Scientist: How does a small protein cover a broad, greasy stretch of helices while also accommodating the charged side chains around it? That is the problem this helix-turn-helix transcriptional regulator from Eubacteriales poses for a three-helix minibinder.

The target is: MFYDIYKTLCEQRGVSLSRAAADIGLSNATVTKWKKTGAAPGGDTLTKVANYFGVSVDLLLGVEPPAAEQMGMDDFTFALYKEAQTLSQENKQKLLEMARFFRQQQEKENQ

The starting binder is: SSDVEEAHNELVDAMKRYMKEMGLDEEAKRVVRYVVLAVARALNKGQDVDVLAALSILKARVEEHRREALAAQ

Colleague: Every structure and every shift in binding here comes from a computed prediction of the variant's interface, with nothing measured. Each trial alters the binder, beginning from the current lead.

Scientist: What comes of V32->L + L43->Y, both in helix 2?

Colleague: The pair is expected to reduce affinity sharply. Binder V32 rests against target F102, and L43 against target N91 and K94. Both replacements are larger and may crowd the interface, but the variant has no reliable pose, and neither change is tested alone.

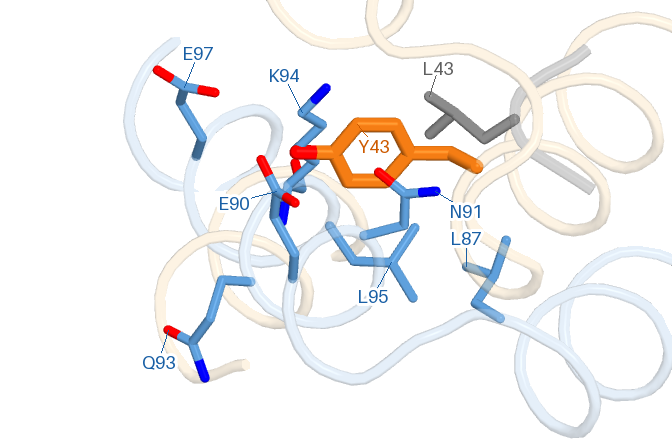
L43->Y is overlaid on the earlier pose near target N91 and K94, with the old side chain gray, the new one orange and target residues blue. Only one of the repeated predictions is pictured each time, with dashes for its possible hydrogen bonds; the text goes by what most predictions agree on, which may be fewer bonds.

Scientist: And E10->M, in helix 1?

Colleague: Predicted affinity stays about level. Methionine keeps the contact with target L96 but loses the salt bridge and backbone hydrogen bond to target R103, so those polar links appear dispensable. The starting design remains the current lead.

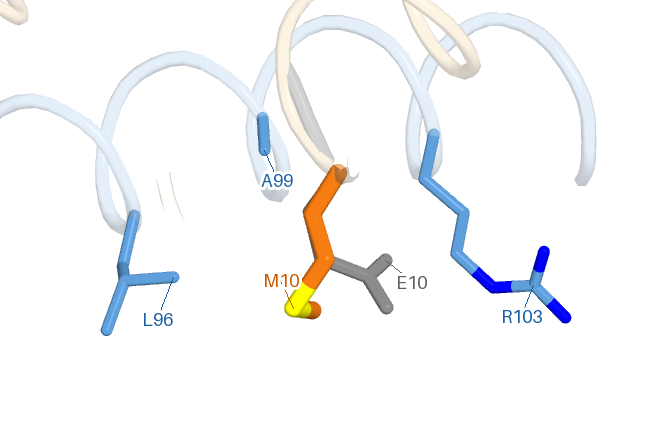
E10->M is shown with target L96, A99 and R103.

Scientist: What about Y18->H + L37->K?

Colleague: A large drop in affinity is expected. Y18, in helix 1, lies against target F102 and Q105, while L37, in helix 2, nestles among target M71, F76, A79 and L80. Burying a lysine charge there is plausibly costly, although the smaller, more polar histidine could also hurt. No dependable bound structure emerges to separate these ideas.

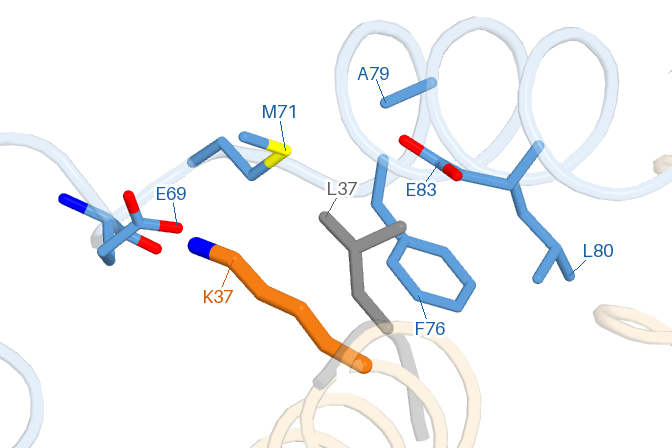
L37->K is overlaid on the earlier pose among target M71, F76, A79 and L80.

Scientist: How does D48->E fare, in the loop before helix 3?

Colleague: It is expected to leave affinity much as it is. Either acid only grazes target G54, so the extra length finds no new partner. Elsewhere, binder V4 picks up target Q85 without evident benefit.

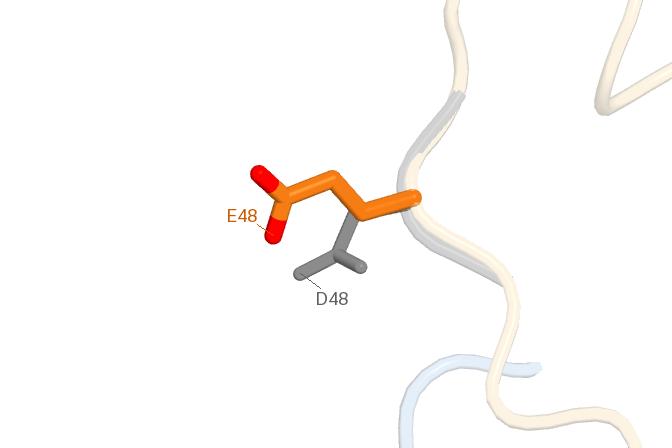
D48->E is shown with no target residue near enough to draw.

Scientist: And L52->G, in helix 3?

Colleague: Little difference in affinity is predicted. Leucine leans on target E97, whereas glycine just skims E97 and Q12. Binder Y34 also loses target P66 and E69, while V4 gains target Q85. A leucine beside a charged side chain may contribute little to begin with.

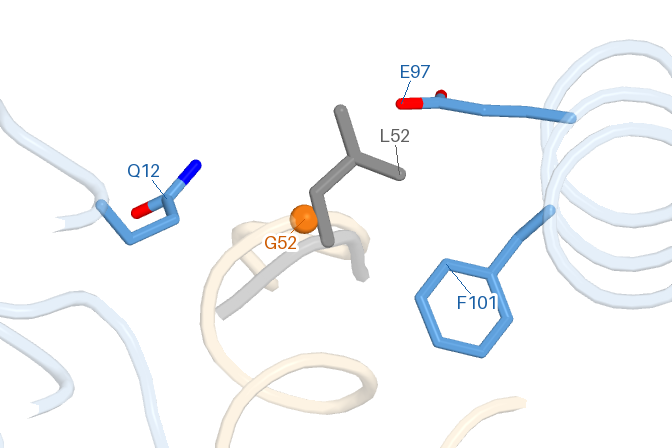
L52->G is shown with target Q12, E97 and F101.

Scientist: What does M15->T do in helix 1?

Colleague: Expected affinity holds steady. Methionine spans target F76 and F102, but the shorter threonine reaches only F76, and binder M19 loses target M73. Other binder side chains also cover F102, which may cushion the loss.

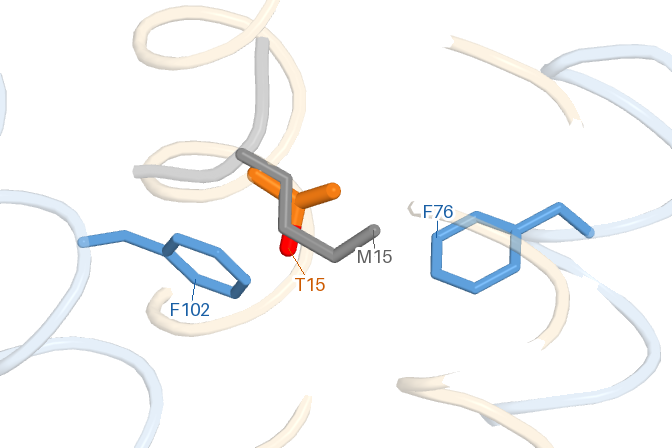
M15->T is shown beside target F76 and F102.

Scientist: Then L11->Q + Y34->H?

Colleague: Together they are expected to reduce affinity greatly. L11, in helix 1, sits among target L80, L95, M98, A99 and F102. Y34, in helix 2, meets target P65, P66 and E69. A polar amide probably suits that oily pocket poorly, but the variant cannot be placed with confidence, and histidine may share the blame.

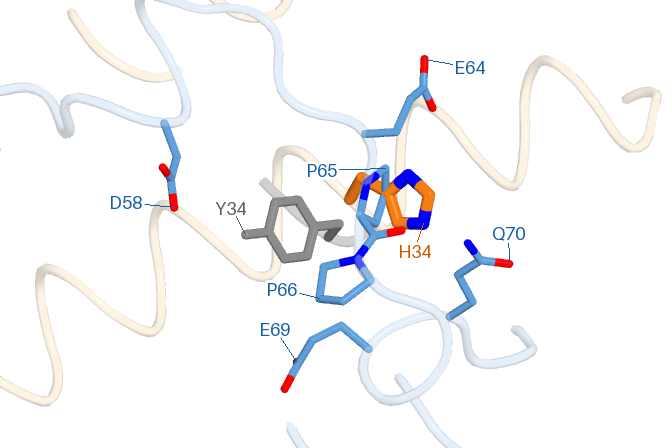
Y34->H is overlaid on the earlier pose near target P65, P66 and E69.

Scientist: What about A60->F, in helix 3?

Colleague: It is expected to enhance affinity, and this variant becomes the current lead. Alanine scarcely reaches target T8, whereas phenylalanine lies against target D4 and I5. The ring likely covers surface that a methyl group leaves open. Binder V4 also gains target Q85, but that contact appears in neutral trials too, so it is a weaker explanation.

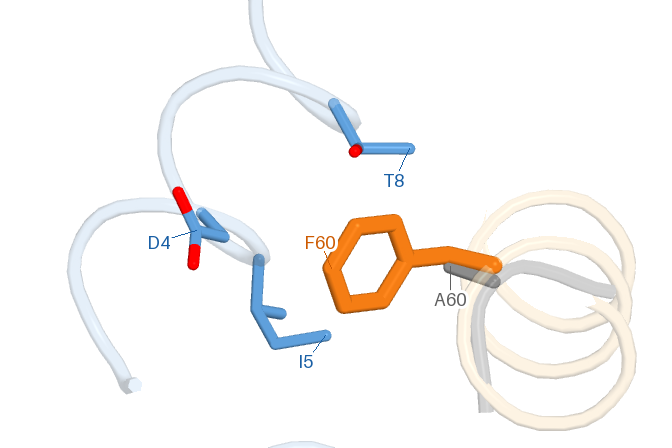
A60->F is shown with target D4, I5 and T8.

Scientist: With F60 in place, how does the neighbouring R61->K do?

Colleague: Affinity is predicted to be similar. Arginine touches target I5 and G62 and hydrogen-bonds to the backbone of target L59 and L60, while lysine touches target V63 instead. Binder V49 gains a backbone hydrogen bond to target K94, as V12 loses target T77 and R66 its salt bridge to target E109. These shifts may offset one another, and arginine stays.

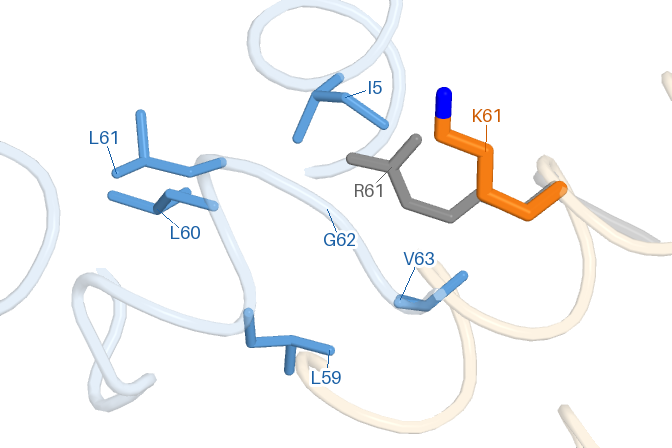
R61->K is shown with target I5, L59, L60, G62 and V63.

Scientist: And E21->W + L43->M?

Colleague: No appreciable shift in affinity is expected, so neither is kept. In helix 1, E21 brushes target Q106 and N110, while tryptophan settles against Q106 and E109. Methionine retains target N91 and K94 and adds L87. However, binder M22 and R66 both lose target E109, perhaps cancelling any gain.

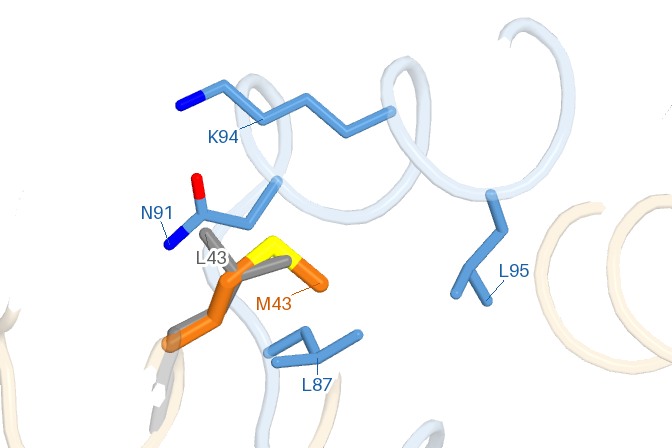
L43->M is shown with target L87, N91, K94 and L95.

Scientist: What comes of D25->P + N44->A?

Colleague: This pair is expected to enhance affinity, and both changes join F60 in the current lead. N44, in helix 2, hydrogen-bonds to target E83 and T86 and touches L87, while alanine hardly reaches them. Loop position 25 has no lasting target contact before or after. Binder E27 is no longer close to the like-charged target E64, though L37 loses target L80.

The contacts alone don't explain the gain. Proline may stiffen the loop, alanine may favor the helix, or less repulsion may help, but neither change can be credited separately.

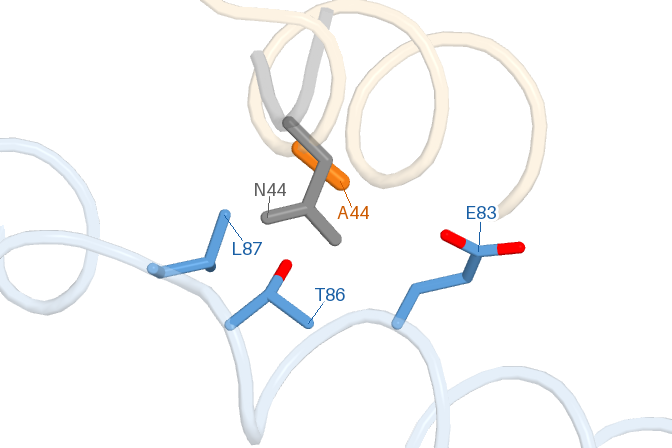
N44->A is shown with target E83, T86 and L87.

Scientist: How about S2->G, near the binder's amino terminus?

Colleague: Predicted affinity is essentially unchanged. Neither residue holds a contact with the target. Binder K59 comes near the similarly positive target K108, with no apparent penalty.

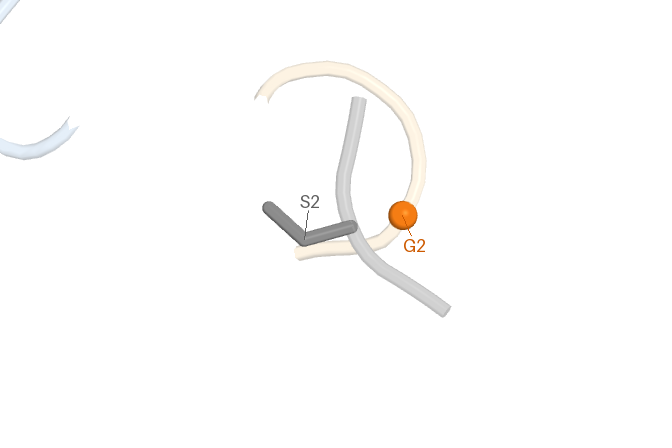
S2->G is shown with no target residue in drawing range.

Scientist: And D50->A, in the loop before helix 3?

Colleague: That single change is expected to reduce affinity severely. D50 forms a salt bridge with target R13 and rests on target G54, their backbones sharing a hydrogen bond. With alanine, no trustworthy pose is found. Alanine could still make a backbone bond, so the likelier loss is the carboxylate, which may hold the loop in register.

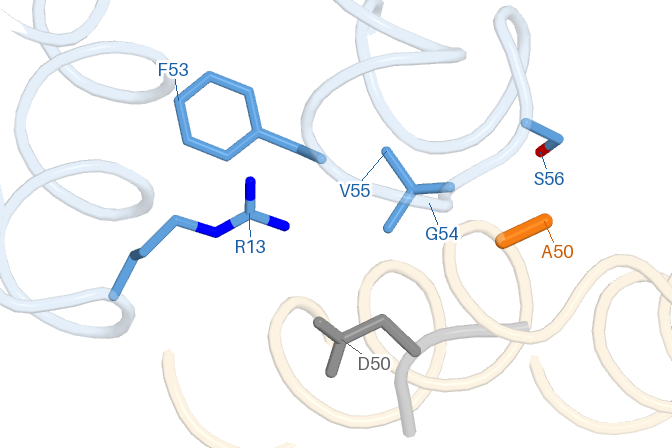
D50->A is overlaid on the earlier pose near target R13 and G54.

Scientist: What does E27->K do in helix 2?

Colleague: Reversing the charge leaves expected affinity about the same. Neither side chain has a stable target partner, so there seems to be no repulsion left to relieve. Binder R66 loses its salt bridge to target E109 without clear cost.

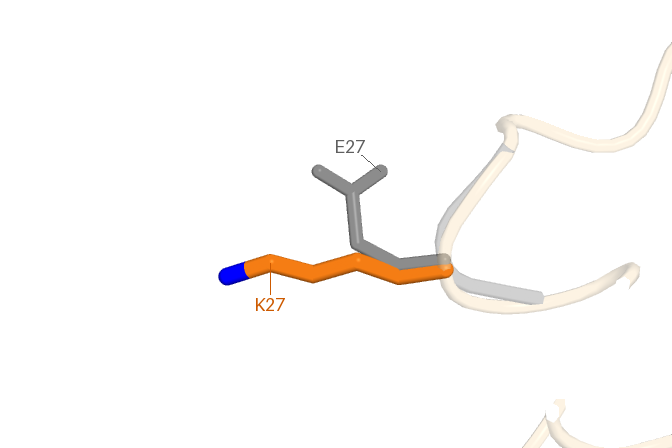
E27->K is shown with no target residue close enough to include.

Scientist: And E21->A + M22->L, in helix 1?

Colleague: They come out roughly neutral for predicted affinity. Position 21 still touches target Q106, and position 22 target E109. Binder E5 gains target Y81 and L37 regains target L80, yet the extra contacts bring no clear advantage.

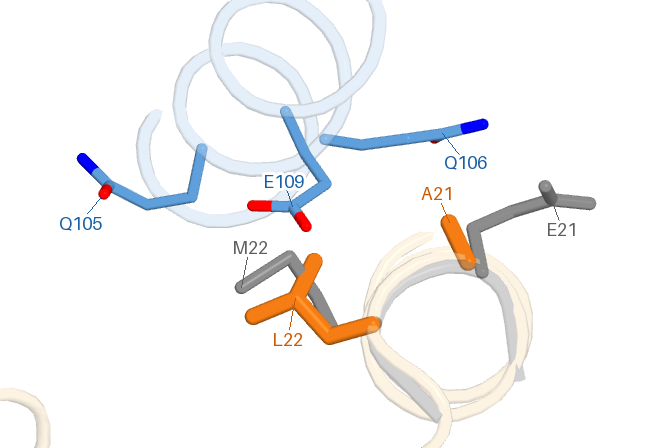
E21->A + M22->L is shown with target Q105, Q106 and E109.

Scientist: What about L55->M, in helix 3?

Colleague: It is expected neither to enhance nor to reduce affinity noticeably. Both side chains lie against target M98 and F101, as suits a swap between similarly sized hydrophobic residues. Elsewhere, binder E5 gains target Y81, K59 approaches target K108, L52 loses target E97, and R66 loses target E109.

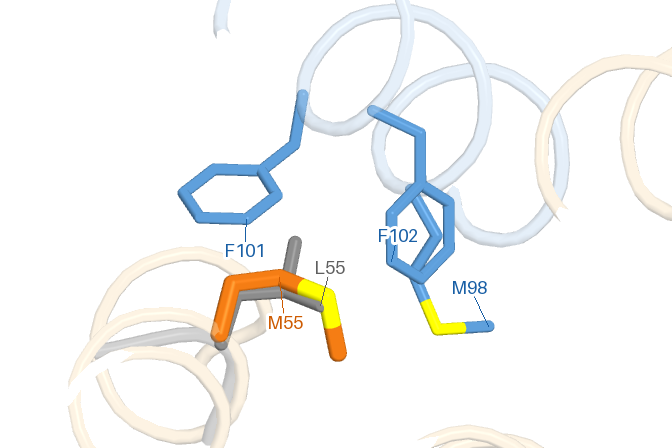
L55->M is shown with target M98, F101 and F102.

Scientist: Which design is best overall?

Colleague: The one carrying D25->P + N44->A + A60->F, a combination expected to enhance affinity greatly over the start.

Its sequence is: SSDVEEAHNELVDAMKRYMKEMGLPEEAKRVVRYVVLAVARALAKGQDVDVLAALSILKFRVEEHRREALAAQ

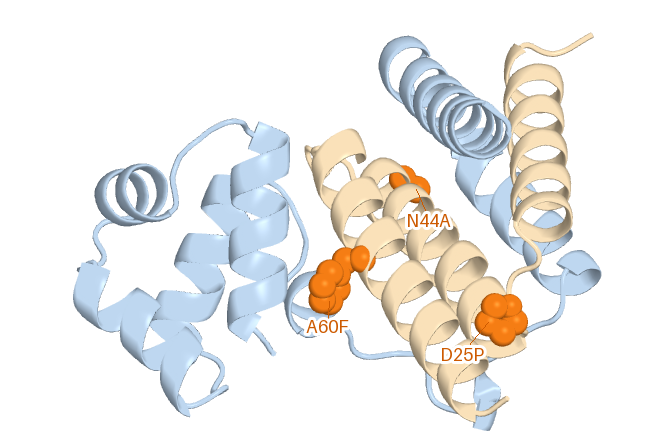
The final complex shows the target in pale blue and the binder in pale orange, with side chains that differ from the start as orange spheres.

Scientist: So what does this target want from a binder?

Colleague: The predictions favor a hydrophobic core, with binder L11, V32, V36 and L37 covering the surface around target F76, L80, M98 and F102, and binder I57 against target I5, L9, V55 and L59. They also favor aspartate at binder position 50, facing target R13, and a large aromatic side chain at 60, reaching target D4 and I5. Proline at 25 and alanine at 44 are supported as a pair.

They argue against stripping the side chain from D50. More tentatively, since these changes come in pairs, they discourage polar residues at binder 11 and 37, histidine in place of Y18 or Y34, and added bulk at 32 and 43 together. Salt bridges need judging individually: the one from binder D50 appears important to predicted affinity, while those from E10 and R66 appear expendable.